Designing an antibody Fv against a PC4 C-terminal domain protein

The starting design was an antibody Fv modelled against a transcriptional coactivator p15 (PC4) C-terminal domain-containing protein. All structures and outcomes here were computed, and none was tested by experiment.

Target: MPEFTFEIEEKLLVLSENDKGWTKELNRVSFNGAPAKYDIRSWSPDHTKMGKGITLTNDEFQIMVDAFSNKK

Starting design: VH: QVQLVQSGAEVKKPGASVKVSCKASGYTFTAYTMHWVRQAPGQGLEWMGYIITSNGKAKYNEKFKGKATMTSDTSASTAYMELSSLRSDDTAVYYCARRSFLRLSLAYWGQGTTVTVSS VL: DIVMTQSPSTLSASVGDRVTITCKASQSVSKYLAWYQQKPGKAPKLLISDASKLQSGVPSRFSGSGSGTEFTLTISSLQPDDFATYFCQQHYNTPLTFGQGTKLEIK

Binder residues are marked HC (heavy chain) or LC (light chain) and numbered sequentially along each chain; unmarked residues belong to the target.

The heavy chain sat on an acidic strand. HC K57 formed a salt bridge with E7, HC K59 with E7 and E9, and HC R99 with E10. HC Y50 hydrogen-bonded to E9, HC T33 to E10, and the HC A31 backbone to that of K11. HC I52 lay against E7 and E9, and HC F101 against L13. On a target helix, HC R103 hydrogen-bonded to Q62 and LC Y32 to the backbone of N58.

1. The variant with HC Y32->R, HC T33->R and HC R99->Y was predicted to bind far less tightly than the starting design, which remained the incumbent. All three original residues had touched E10: the tyrosine faintly, the threonine through hydrogen bonds and the arginine through a salt bridge. The variant had no reliable pose, and the loss could not be divided among its mutations.

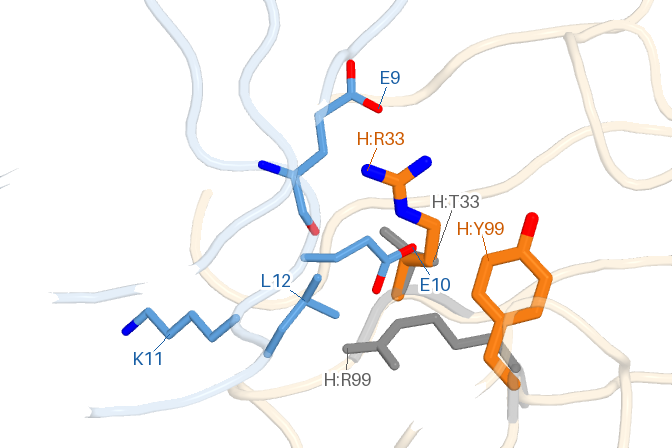
HC T33->R and HC R99->Y laid onto the earlier pose near E9, E10, K11 and L12, with old side chains gray, new ones orange and target residues blue. Here and below, any dashes link polar atoms that lie close in one sampled model; the discussion ignores those that don't recur across predictions.

2. The combination of HC R99->P, HC F101->G and HC R103->Y seemed to hurt predicted binding badly. It replaced CDR-H3 side chains that had engaged E10, L13 and Q62, and no dependable pose emerged. Proline and glycine may also have altered the loop's shape.

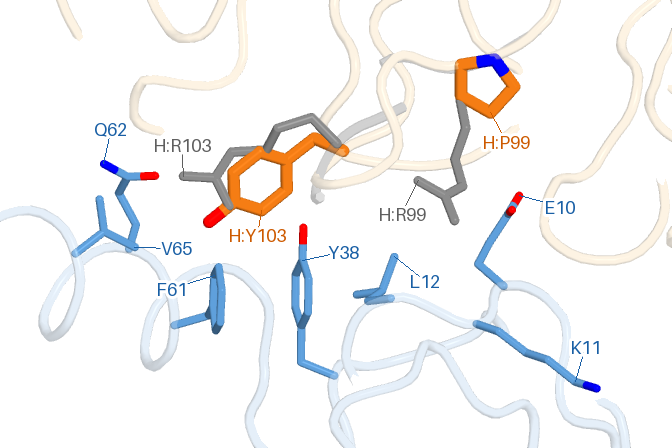
HC R103->Y and HC R99->P laid onto the earlier pose, with E10, Y38 and Q62 among the residues drawn.

3. HC K59->T was flagged by the model as probably looser than the incumbent. The lysine had paired with both E7 and E9, which a short, neutral threonine could not do through charge. That probably explained the loss, although the variant's placement was uncertain.

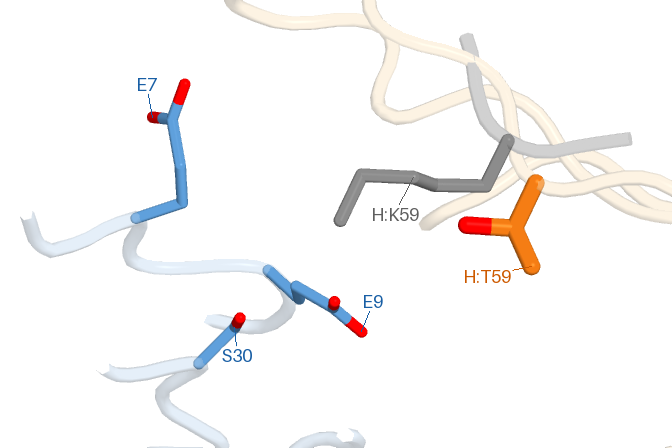
HC K59->T near E7, E9 and S30.

4. According to the structural model, HC R99->Y alone sharply decreased binding. The arginine had rested against E10 and formed a salt bridge with it; the tyrosine variant found no convincing pose. This mutation was thus damaging without its partners from variant 1, plausibly because E10 lost its countercharge.

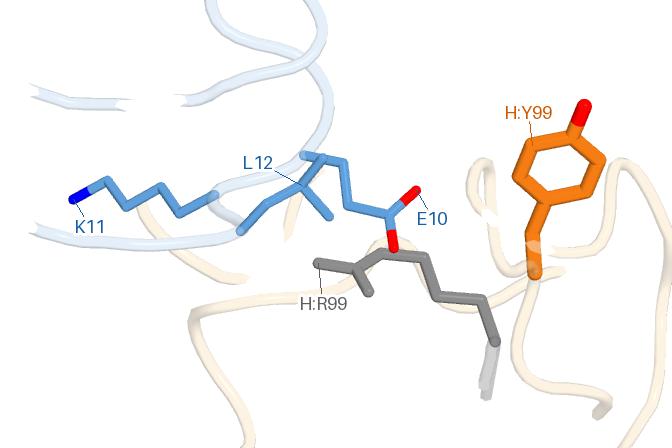
HC R99->Y near E10, K11 and L12.

5. Per the model, HC I52->Y with HC R99->N and LC Y92->K probably impaired recognition severely. The isoleucine had covered E7 and E9, while LC Y92 had only grazed N58. Losing the arginine opposite E10 was again a likely cause, but with three mutations and no trustworthy pose, this remained an inference.

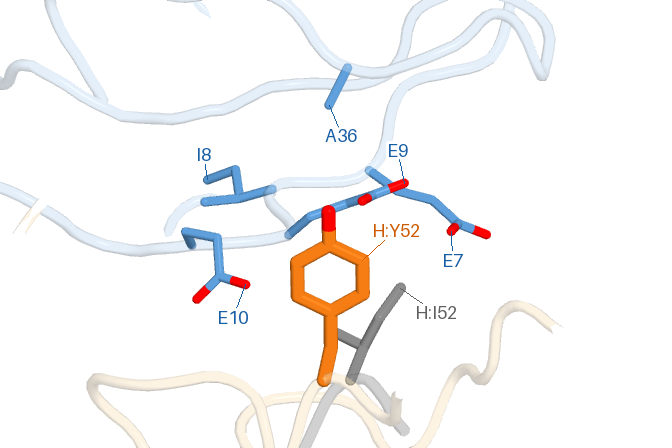
HC I52->Y laid onto the earlier pose near E7, I8, E9 and E10.

6. The HC N55->S variant was predicted to bind far more tightly and became the incumbent. In CDR-H2, the asparagine had scarcely reached E7, whereas the serine hydrogen-bonded to it. A small hydroxyl side chain apparently suited this carboxylate, even though HC K59 gave up its own salt bridge to E7.

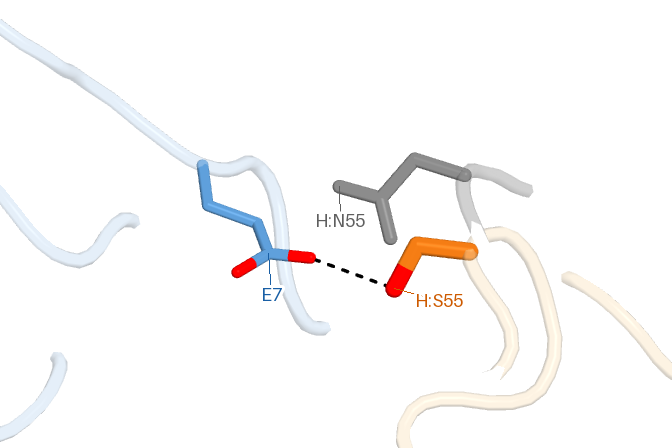
HC N55->S beside E7.

7. The HC T33->N change seemed to hurt modelled binding greatly. Threonine had fitted against E9 and E10, bonding to E10 through both backbone and side chain. Asparagine bonded to E10 and the E9 backbone, but lost the packing on E9 and its own backbone's bond to E10. The bond from HC S55 to E7 also went, as did the packing of HC A31 on K11 and HC Y32 on L12, suggesting that a larger residue unsettled the fit along the strand.

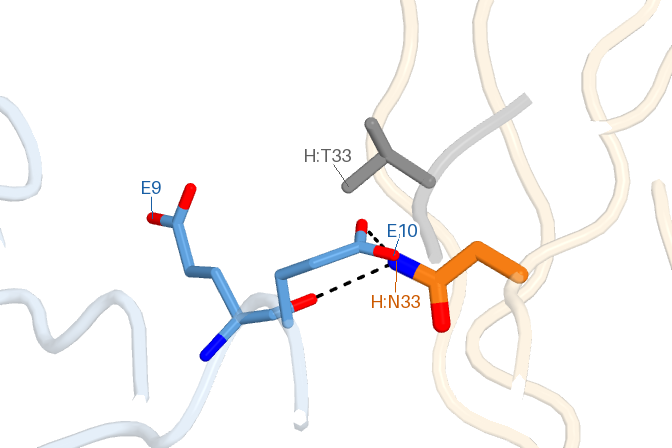
HC T33->N beside E9 and E10.

8. HC F101->H was flagged as probably much looser in the model. Phenylalanine had nestled against L12 and L13, while histidine made no lasting contact, and HC A31 stopped packing on K11. The more polar ring was presumably a poor match for these leucines.

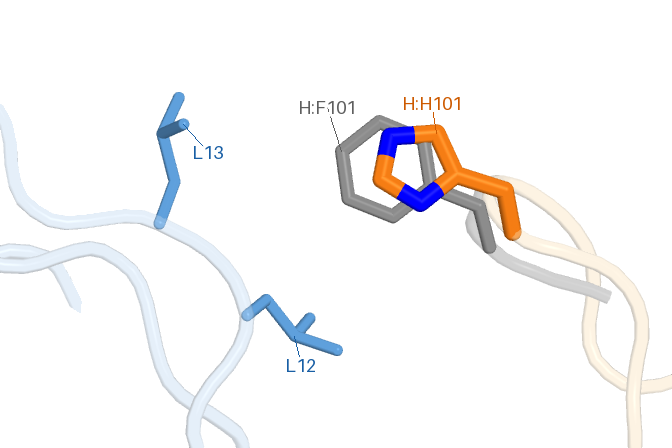
HC F101->H beside L12 and L13.

9. According to the model, HC R99->E with HC L102->W and HC L104->Q greatly decreased binding. In the incumbent, HC R99 had engaged E10 and Y38, HC L102 had lain on F61 and V65 with its backbone bonded to Q62, and HC L104 had leaned on R28. The variant could not be placed reliably. Repulsion from E10 and disrupted leucine packing were both plausible causes.

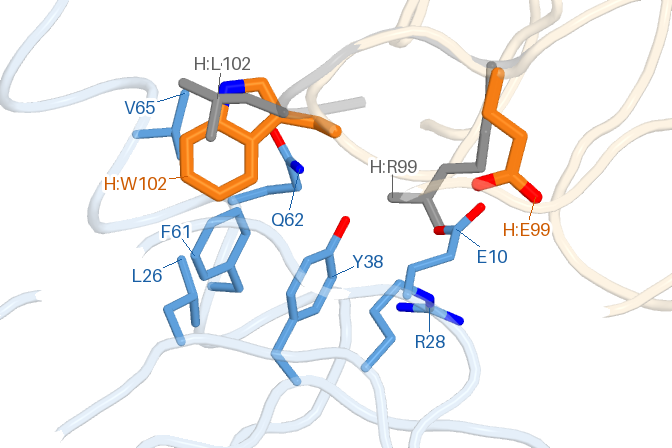
HC L102->W and HC R99->E laid onto the earlier pose near E10, R28, Y38, F61 and V65.

10. Per the model, HC S54->H with LC Y32->S and LC H91->Y probably enhanced recognition, and all three joined HC S55 in the new incumbent. HC H54 hydrogen-bonded to the backbone of I8, a residue the serine had only brushed. LC S32 traded the tyrosine's packing and bonding on N58 and D59 for a hydrogen bond to N58, while LC Y91 just reached N58, where histidine had made no stable contact. Elsewhere, LC S30 gained a bond to D59, LC D50 settled against Q62 and HC L104 against N58. The smaller LC S32 may have let its neighbours approach the helix, but no mutation was tested separately.

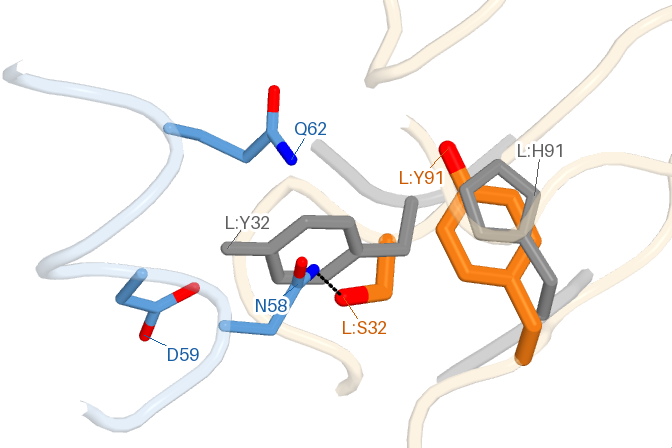
LC Y32->S and LC H91->Y near N58, D59 and Q62.

11. The HC T33->Y variant was expected to bind far less tightly than the incumbent. No credible pose replaced the threonine's close fit against E9 and E10. Together with the asparagine result, this suggested little room for a larger side chain.

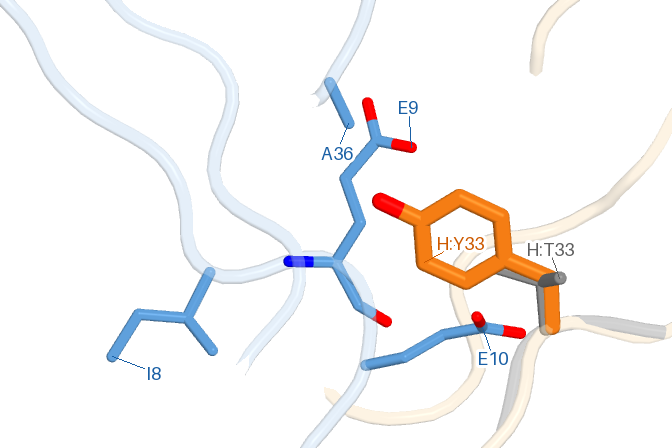
HC T33->Y laid onto the earlier pose near I8, E9, E10 and A36.

12. The combination of HC F101->M, HC L104->Y and LC K53->H seemed to hurt predicted binding. The pose shifted: HC M101 met I8 and K11 instead of L12 and L13, and HC Y104 met E17, G21 and P45 instead of R28 and N58. The salt bridge from LC K53 to D66 disappeared, along with the CDR-H3 hydrogen bonds to Q62. The new contacts apparently did not repay these losses.

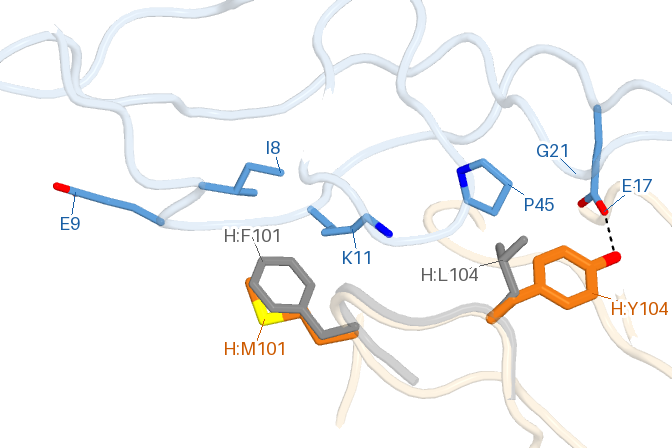
HC L104->Y and HC F101->M near I8, K11, E17, G21 and P45, with the old binder laid onto the new pose.

13. LC L96->Y was flagged as probably indistinguishable from the incumbent in predicted binding, and was not kept. Neither side chain held a contact with the target. LC D50 gained a hydrogen bond to Q62, while HC L102 lost its bond to Q62 and LC S32 its bond to N58, changes that may have roughly cancelled.

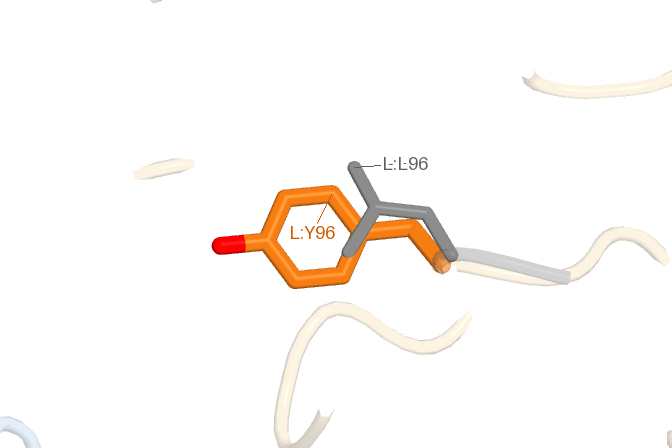
LC L96->Y, with no target residue close enough to draw.

14. According to the model, HC Y32->H left binding essentially unaffected, so the incumbent stood. Tyrosine had rested on L12, whereas histidine only skimmed E10 and L12. HC R99 lost its packing on E10 and its bond to Y38 but kept its salt bridge, hinting that charge was its main contribution.

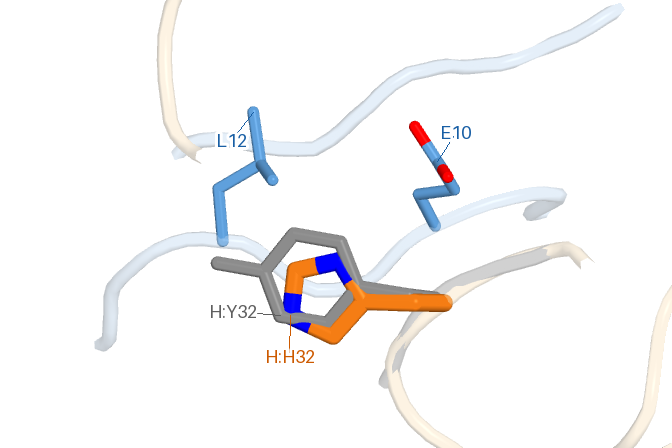
HC Y32->H near E10 and L12.

15. Per the model, HC A31->L with HC F101->L and LC D50->T probably impaired recognition severely. HC L31 kept the alanine's contacts with K11, and LC T50 added a hydrogen bond to the existing packing on Q62. However, HC L101 held L12 without L13, and the links from LC K53 to D66, LC S32 to N58 and HC R99 to Y38 were lost. Poorer coverage of the leucines fitted the other replacements of HC F101, though it was not isolated here.

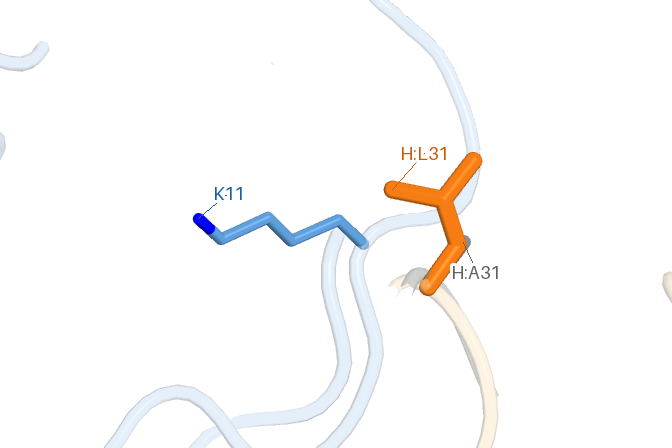
HC A31->L beside K11.

16. The HC Y32->I variant was predicted to bind about as tightly as the incumbent, which was retained. Isoleucine gave up the packing on L12 and only grazed E10. HC H54 gained contact with K11, while HC R99 lost Y38 and HC L102 lost F61. As with histidine, the tyrosine's packing appeared dispensable.

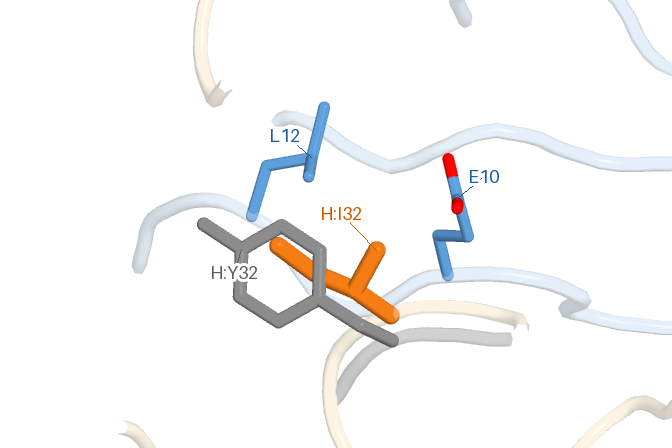
HC Y32->I near E10 and L12.

The best design was variant 10, carrying HC S54->H, HC N55->S, LC Y32->S and LC H91->Y. It had a confidently modelled interface and was predicted to bind far better than the start.

Final design: VH: QVQLVQSGAEVKKPGASVKVSCKASGYTFTAYTMHWVRQAPGQGLEWMGYIITHSGKAKYNEKFKGKATMTSDTSASTAYMELSSLRSDDTAVYYCARRSFLRLSLAYWGQGTTVTVSS VL: DIVMTQSPSTLSASVGDRVTITCKASQSVSKSLAWYQQKPGKAPKLLISDASKLQSGVPSRFSGSGSGTEFTLTISSLQPDDFATYFCQQYYNTPLTFGQGTKLEIK

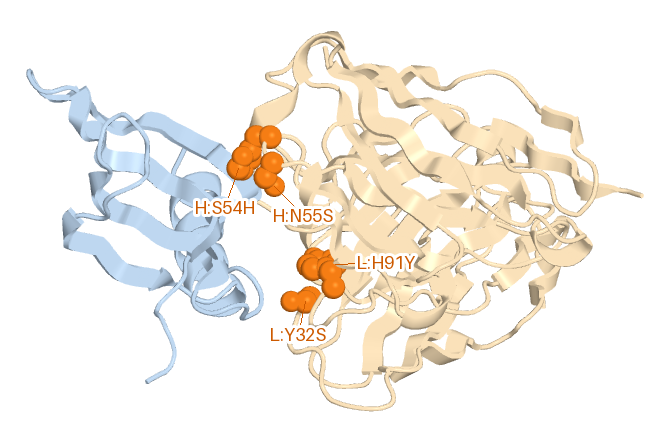
The final complex, with the target pale blue, the binder pale orange and side chains that differ from the start as orange spheres.

Along the acidic strand, the predictions favored positive charges and hydrogen-bond donors: arginine at HC 99 for E10, lysine at HC 59 for E9, and small hydroxyl residues, threonine at HC 33 and serine at HC 55, for E10 and E7. HC K57 and HC H54 also engaged this strand, although their separate worth was untested. Over L12 and L13, phenylalanine at HC 101 was preferred.

On the helix, the favored design placed a leucine at HC 102 against F61 and V65, the positive HC R103 and LC K53 opposite D66, and serines at LC 30 and LC 32 beside D59 and N58. That evidence came from contacts and combined mutations, so it was less direct. HC 32 and LC 96 tolerated the replacements tried. The changes to avoid were removing positive charge opposite the glutamates, enlarging HC T33 and uncovering the target's leucines.